Client: The target is an Lrp/AsnC family transcriptional regulator from Burkholderiales.

Target sequence: MKTGTLDRIDQCILAELQADAGLQNQTLAERVNLSPSACLKRVQRLRRAGVIREEVAILDAARVGFPVLVISRVSLRSTTREAIQAFERKVHALPQVLQCHCVAGETDFVLVICARSLPEYQAFAQEQLGDALELENYSSDIVLSTTKFTTRLPLDS

Starting minibinder sequence: RHFHSKEEITREIRKLFEQLDVAVEESGDPEAAMYLREIKEMFEDPPGDLQLVYDFAEELLRYLRQ

Consultant: Every structure and binding outcome here is a computational prediction, and none is an experimental measurement.

Client: Can I order the binder with Ile39Leu, Phe56Tyr and Leu60Glu without worrying about losing binding?

Consultant: No, predicted binding drops sharply. In the starting binder, Ile39 rests on target Leu118, Phe56 sits against target Leu118, Tyr121, Ser140 and Ile142, and Leu60 grazes target Leu144. The variant has no reliable placement on the target. A new hydroxyl and a charge may suit this largely nonpolar surface poorly, but the three effects cannot be separated. The start remains the best design so far.

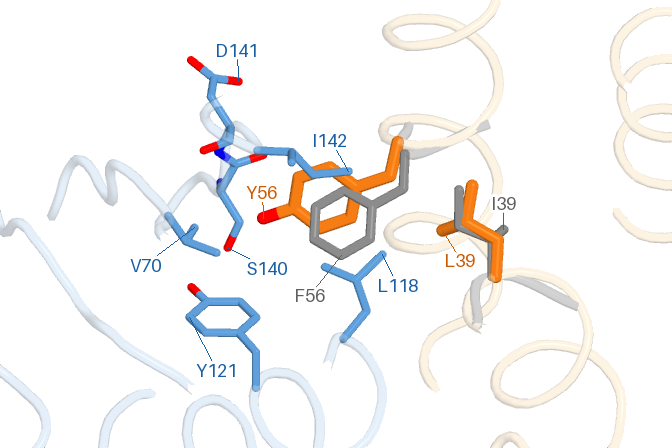
Binder Phe56Tyr and Ile39Leu are laid onto the earlier pose, with old side chains gray, new ones orange, and target residues, including Leu118, Tyr121 and Ile142, blue. Each close-up shows one of several predicted models, with close polar atoms joined by dashes; the text counts only contacts that most of the models share.

Client: Does Gly48Pro tend to improve or spoil binding to the target?

Consultant: It is predicted to improve it. Binder Gly48 lies in a loop and has no lasting contact, and proline only brushes target Gln122 and Gln126. The gains are nearby: the backbones of binder Met42 and Pro47 form hydrogen bonds to target Gln122 and Gln126, respectively, and binder Asp49 settles against that same Gln122. Proline restricts a backbone that glycine leaves flexible, so it may hold the loop in a useful shape. Gly48Pro is carried forward.

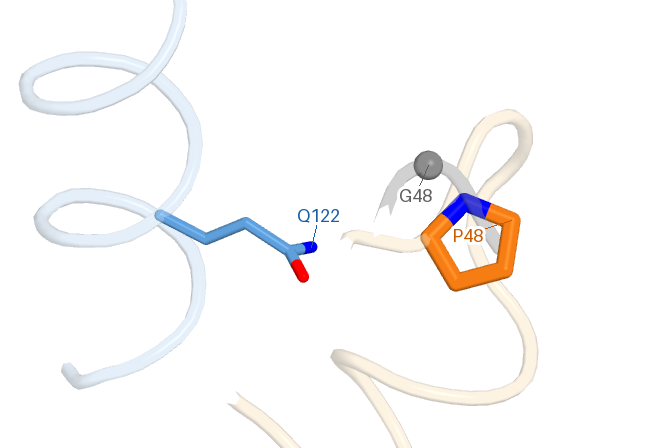
Binder Gly48Pro is shown beside target Gln122.

Client: Would Asp49Leu be a step backward for this binder?

Consultant: Yes, modelled binding worsens. In the binder's loop, Asp49 lies against target Gln122 and hydrogen bonds to it through the backbone. Leucine keeps both interactions and also reaches target Ala125 and Gln126, but the backbone bond from binder Pro47 to target Gln126 disappears. The extra contact may not repay a disturbed loop, and Asp49 stays.

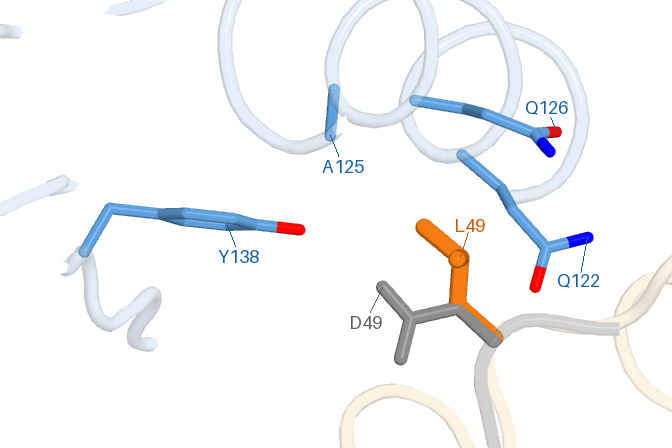
Binder Asp49Leu is shown with target Gln122, Ala125, Gln126 and Tyr138.

Client: Would Phe56Trp hurt how this binder sticks to the target?

Consultant: Yes, it's predicted to hurt. In the best design so far, Phe56 on the third helix contacts target Val70, Leu118, Tyr121, Ser140, Asp141 and Ile142. Tryptophan hydrogen bonds to the backbone of target Ser140 but gives up Val70 and Asp141. Binder Met34 and Tyr35 gain contacts, while binder Met42, Pro47 and Asp49 lose their backbone bonds to the target. The larger ring may nudge the loop out of position. Phe56 stays.

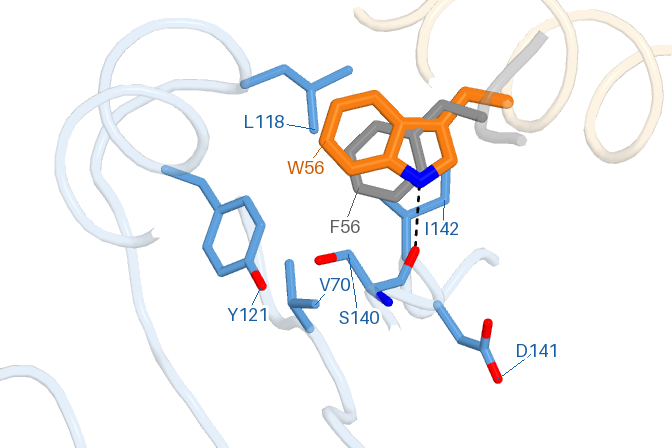
Binder Phe56Trp is shown among target Val70, Leu118, Tyr121, Ser140, Asp141 and Ile142.

Client: How does Ile39Met change affinity for the target?

Consultant: It lowers predicted affinity a great deal. Ile39, on the binder's second helix, presses on target Leu118, which methionine hardly reaches. Despite some new contacts elsewhere, binder Tyr35 leaves target Leu144, and target Gln122 loses both its packing with binder Leu52 and its bond to binder Met42. Compact, branched isoleucine probably supports this region better than a flexible chain, and it is retained.

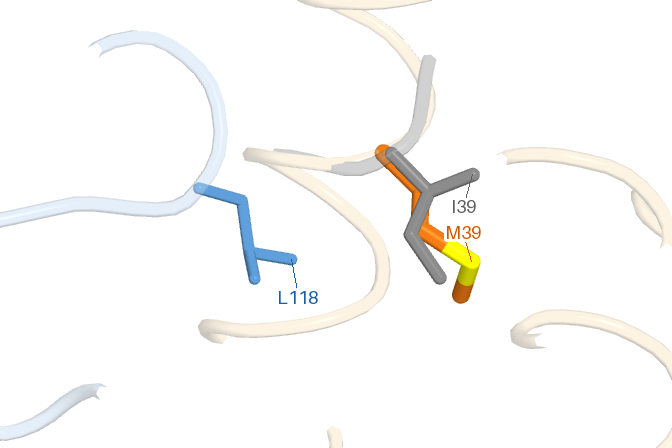
Binder Ile39Met is shown next to target Leu118.

Client: Can I order Ile39Val, Leu52Ile and Phe56Leu together without risking binding?

Consultant: No, binding is expected to fall steeply. Binder Ile39 normally meets target Leu118, binder Leu52 meets target Tyr121 and Gln122, and binder Phe56 spans the patch around target Ile142. With these mutations, no dependable bound arrangement emerges. All three remain hydrophobic, which suggests that size and shape matter too, though no single mutation can be blamed. None is kept.

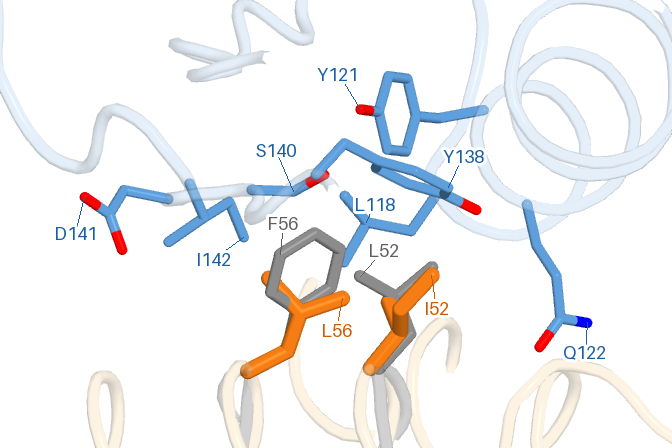
Binder Phe56Leu and Leu52Ile are overlaid on the earlier pose near target Leu118, Tyr121, Gln122 and Ile142.

Client: Does combining Ile39Val, Met42Glu and Tyr63Lys tend to improve or spoil binding?

Consultant: It spoils predicted binding badly. Beforehand, binder Ile39 and Met42 share target Leu118, with the methionine also covering target Pro119 and Gln122, while binder Tyr63 lies on target Leu144. The variant cannot be placed with confidence. Putting charges against nonpolar side chains is a plausible cause, although the smaller valine could contribute. The set is dropped.

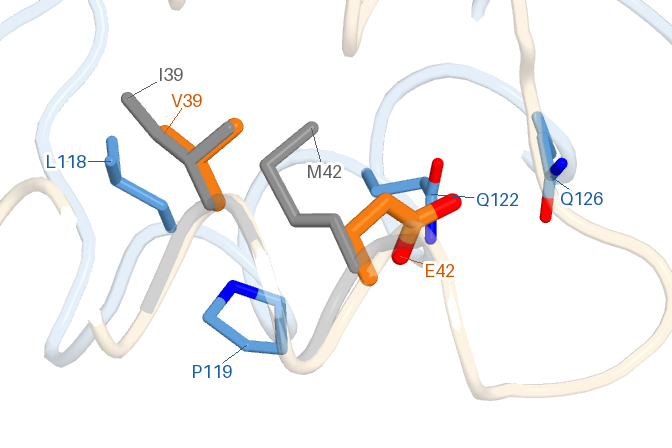
Binder Met42Glu and Ile39Val are overlaid on the earlier pose with target Leu118, Pro119, Gln122 and Gln126.

Client: Would Tyr63Met be a step backward?

Consultant: Yes, computed binding weakens. Tyr63, near the end of the binder's third helix, leans on target Leu144, and so does methionine. The contacts don't explain the difference, though a broad, rigid ring may cover the leucine better. Tyr63 stays.

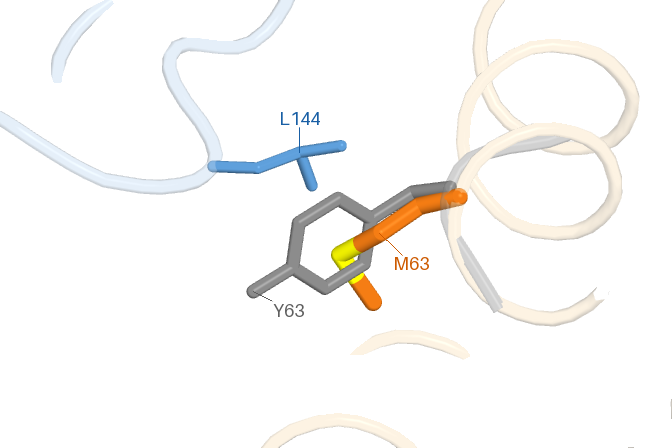
Binder Tyr63Met is shown beside target Leu144.

Client: Would Met42Val hurt how the binder sticks?

Consultant: Yes, it's predicted to hurt severely. From the binder's second helix, Met42 stretches over target Leu118, Pro119 and Gln122, and its backbone bonds to that glutamine. With valine there is no convincing docked position. Valine is shorter and less comfortable in a helix, so it probably cannot bridge those residues. Met42 is retained.

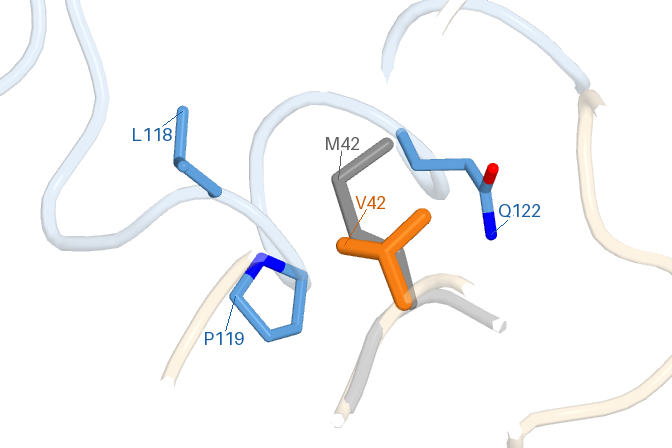
Binder Met42Val is shown with target Leu118, Pro119 and Gln122.

Client: How does Phe56His change affinity?

Consultant: Expected affinity falls a long way. Binder Phe56 touches target Val70, Leu118, Tyr121 and Ile142, among others, whereas the histidine variant finds no trustworthy fit. Histidine is aromatic but smaller and more polar, so a ring alone seems insufficient for this greasy patch. Phenylalanine stays.

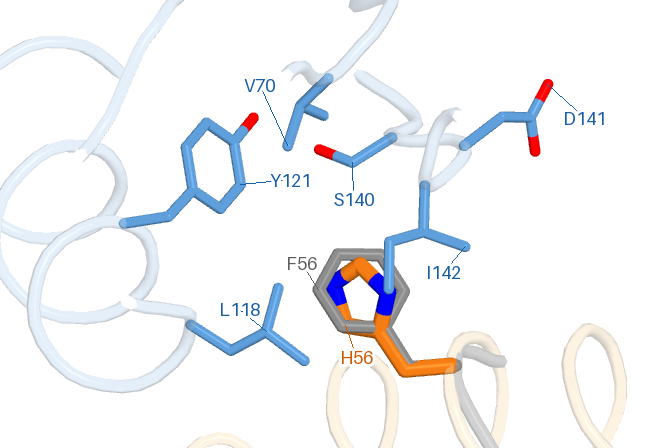
Binder Phe56His is overlaid on the earlier pose near target Val70, Leu118, Tyr121 and Ile142.

Client: Can I order Tyr35Leu, Leu60Met and Tyr63Trp without worrying about binding?

Consultant: No, the prediction is a large loss. Binder Tyr35, on the second helix, covers target Ile142 and Leu144, but leucine meets target Leu118 instead. Binder position 60 still skims target Leu144, and position 63 still rests on it. Elsewhere, binder Ile39 loses target Leu118, binder Phe56 loses target Val70, and the backbone bond from binder Met42 goes. Removing the ring at 35 may unsettle the interface, but this design doesn't isolate that. The best design so far still carries only Gly48Pro.

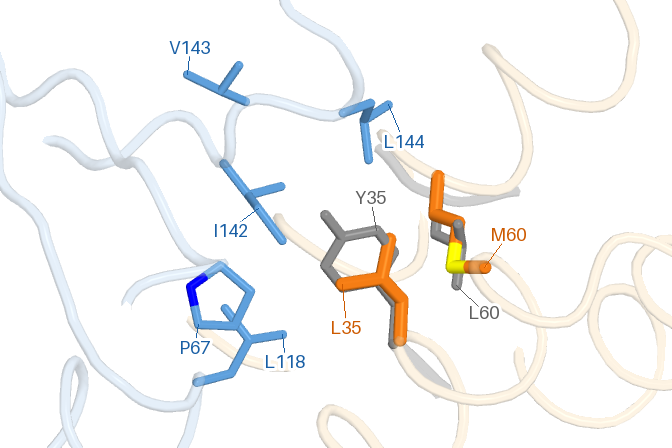
Binder Tyr35Leu and Leu60Met are shown with target Pro67, Leu118, Ile142, Val143 and Leu144.

Client: Is Glu59Gln likely to improve or spoil binding?

Consultant: It is expected to improve it. Glu59, on the binder's third helix, hydrogen bonds to the backbone of target Ile142 but puts a negative charge near target Asp141. Glutamine keeps that bond and adds others to Asp141 and the backbone of target Ser140. Its neutral amide can donate hydrogen bonds, so it probably turns a repulsion into a pairing. Binder Tyr35 also gains target Leu118, while binder Phe56 loses touch with target Asp141. Glu59Gln joins Gly48Pro in the best design so far.

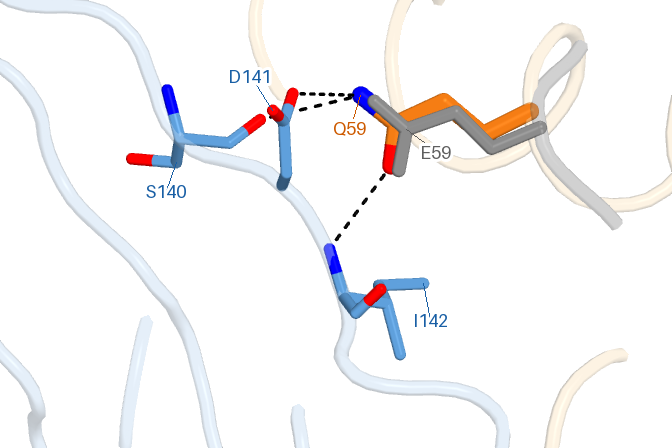
Binder Glu59Gln is shown with target Ser140, Asp141 and Ile142.

Client: Would Ile39Trp, Phe56Leu and Gln59Tyr together be a step backward?

Consultant: Yes, predicted binding worsens, and the binder shifts on the target. Its Trp39 keeps target Leu118 and bonds to Gln122, its Leu56 leaves the hydrophobic patch for target Gln122, and its Tyr59 trades the glutamine's hydrogen bonds for packing against target Leu118, Ile142 and Leu144. Binder Tyr35 loses those last two residues and picks up target Pro119. The new contacts apparently fail to make up for the old ones, and none of these mutations is kept.

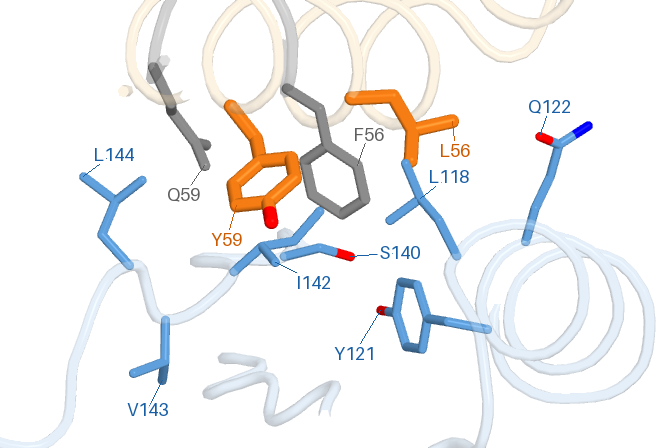
Binder Phe56Leu and Gln59Tyr are shown near target Leu118, Gln122, Ile142 and Leu144.

Client: Would Ile39Leu alone hurt how the binder sticks?

Consultant: Yes, it's predicted to hurt. Either side chain sits against target Leu118, but with leucine the backbone of binder Met42 loses its bond to target Gln122. Since the two are the same size, the position of the branch may affect how this helix seats. Ile39 stays.

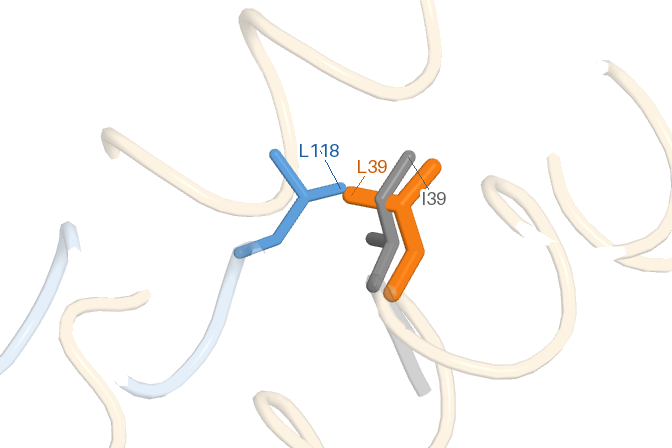
Binder Ile39Leu is shown beside target Leu118.

Client: How does Met42Asn change affinity for the target?

Consultant: It greatly lowers computed affinity. Binder Met42 covers target Leu118, Pro119 and Gln122, and the asparagine variant has no well-defined bound position. Polar asparagine and nonpolar valine both fare poorly here, which suggests that methionine's reach matters. Met42 remains.

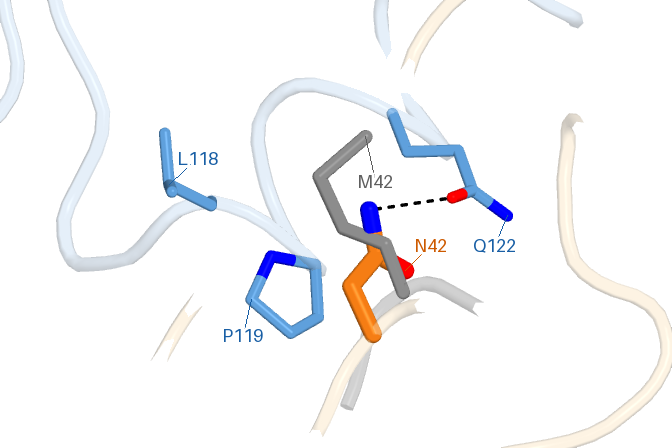
Binder Met42Asn is shown with target Leu118, Pro119 and Gln122.

Client: Can I order Phe56Leu by itself without losing binding?

Consultant: No, modelled binding drops heavily. Leucine keeps the binder's contact with target Leu118 and Ile142 but lets go of Val70, Tyr121 and Ser140. It probably underfills the space. Taken with tryptophan and histidine, this points to a site matched to phenylalanine's size and nonpolar face, and Phe56 is kept.

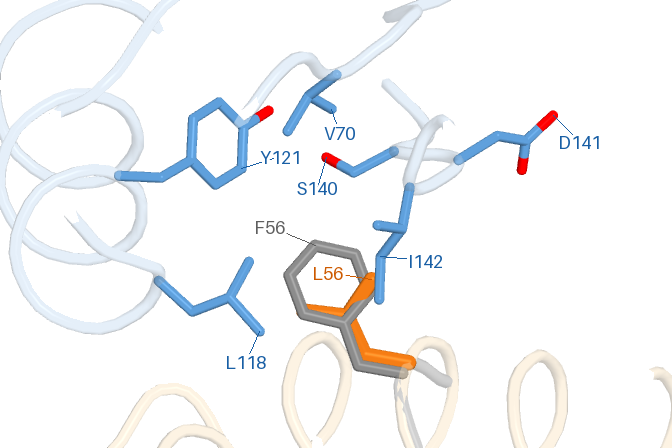
Binder Phe56Leu is shown among target Val70, Leu118, Tyr121, Ser140 and Ile142.

Client: Does Glu38Lys tend to improve or spoil binding?

Consultant: It is predicted to spoil it by a wide margin. Glu38, on the binder's second helix, lies against target Ser117, Leu118 and Pro119 and hydrogen bonds to the backbone of Leu118. A target helix begins there, and the exposed backbone amides at a helix start generally welcome a negative charge. Lysine cannot accept such a bond, which may be why it keeps only the packing against Leu118. Binder Tyr35 and Ile39 also lose that leucine, despite a few gains elsewhere. Glu38 stays.

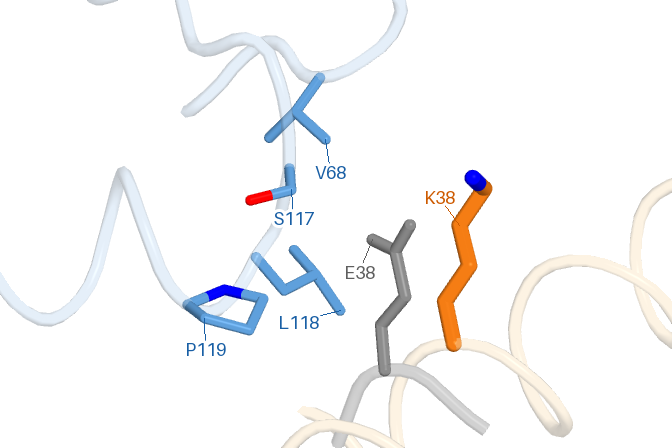
Binder Glu38Lys is shown with target Val68, Ser117, Leu118 and Pro119.

Client: Would Gln19Met, Val22Glu and Pro47Asn be a step backward?

Consultant: No, they are a predicted step forward. Binder positions 19 and 22, on the first helix, make no sustained target contact before or after. In the loop, Asn47 keeps the backbone bond that proline makes to target Gln126. Binder Asp49 gains a hydrogen bond to target Tyr138, perhaps through an adjustment of the loop, but no single mutation can take the credit. All three are carried forward.

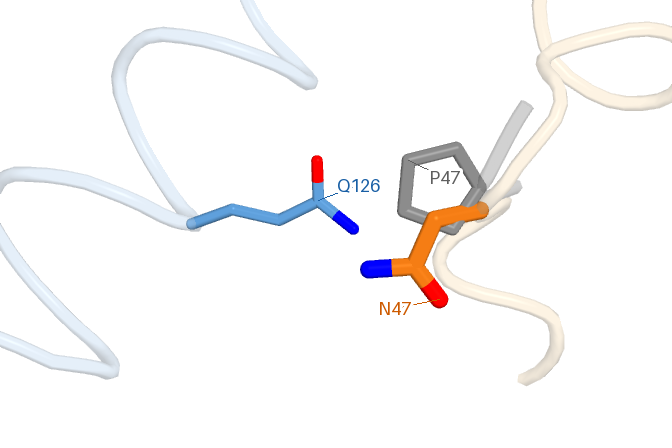
Binder Pro47Asn is shown beside target Gln126.

Client: Which design is best overall?

Consultant: The one carrying Gln19Met, Val22Glu, Pro47Asn, Gly48Pro and Glu59Gln. It is predicted to bind far better than the start, with a confidently modelled interface.

Its sequence is: RHFHSKEEITREIRKLFEMLDEAVEESGDPEAAMYLREIKEMFEDPNPDLQLVYDFAEQLLRYLRQ

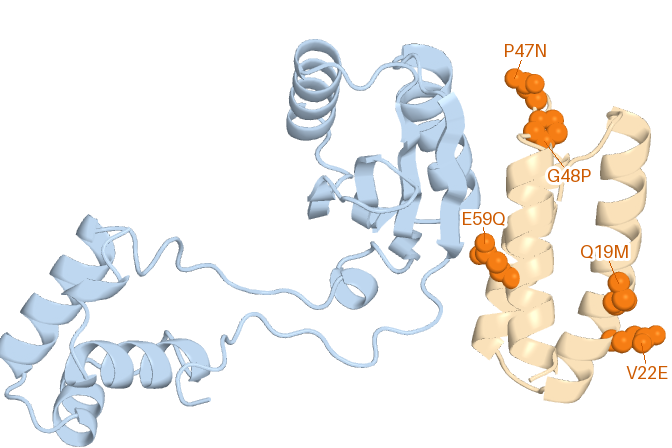
The whole final complex shows the target in pale blue and the binder in pale orange, with side chains that differ from the start as orange spheres.

Client: What does this target want from a binder?

Consultant: The predictions favor closely fitted nonpolar side chains over target Leu118, Pro119, Tyr121, Ile142 and Leu144. On the binder, that means phenylalanine at 56, isoleucine at 39 and the long methionine at 42, with tyrosine preferred to methionine at 63. Binder Tyr35 and Leu52 complete the packing, though neither is varied alone.

Around that patch, they favor matched polar groups: binder Glu38 at the backbone of target Leu118, and a neutral Gln59 along the target strand from Ser140 to Ile142. The binder's loop does best with Pro48 and Asp49, bonding to target Gln122, Gln126 and, in the design with Asn47, Tyr138.

They argue against a positive charge at binder position 38, a negative one at 59, shorter side chains at 42, leucine at 49, and reshaping 39 or 56, where even conservative hydrophobic swaps weaken predicted binding.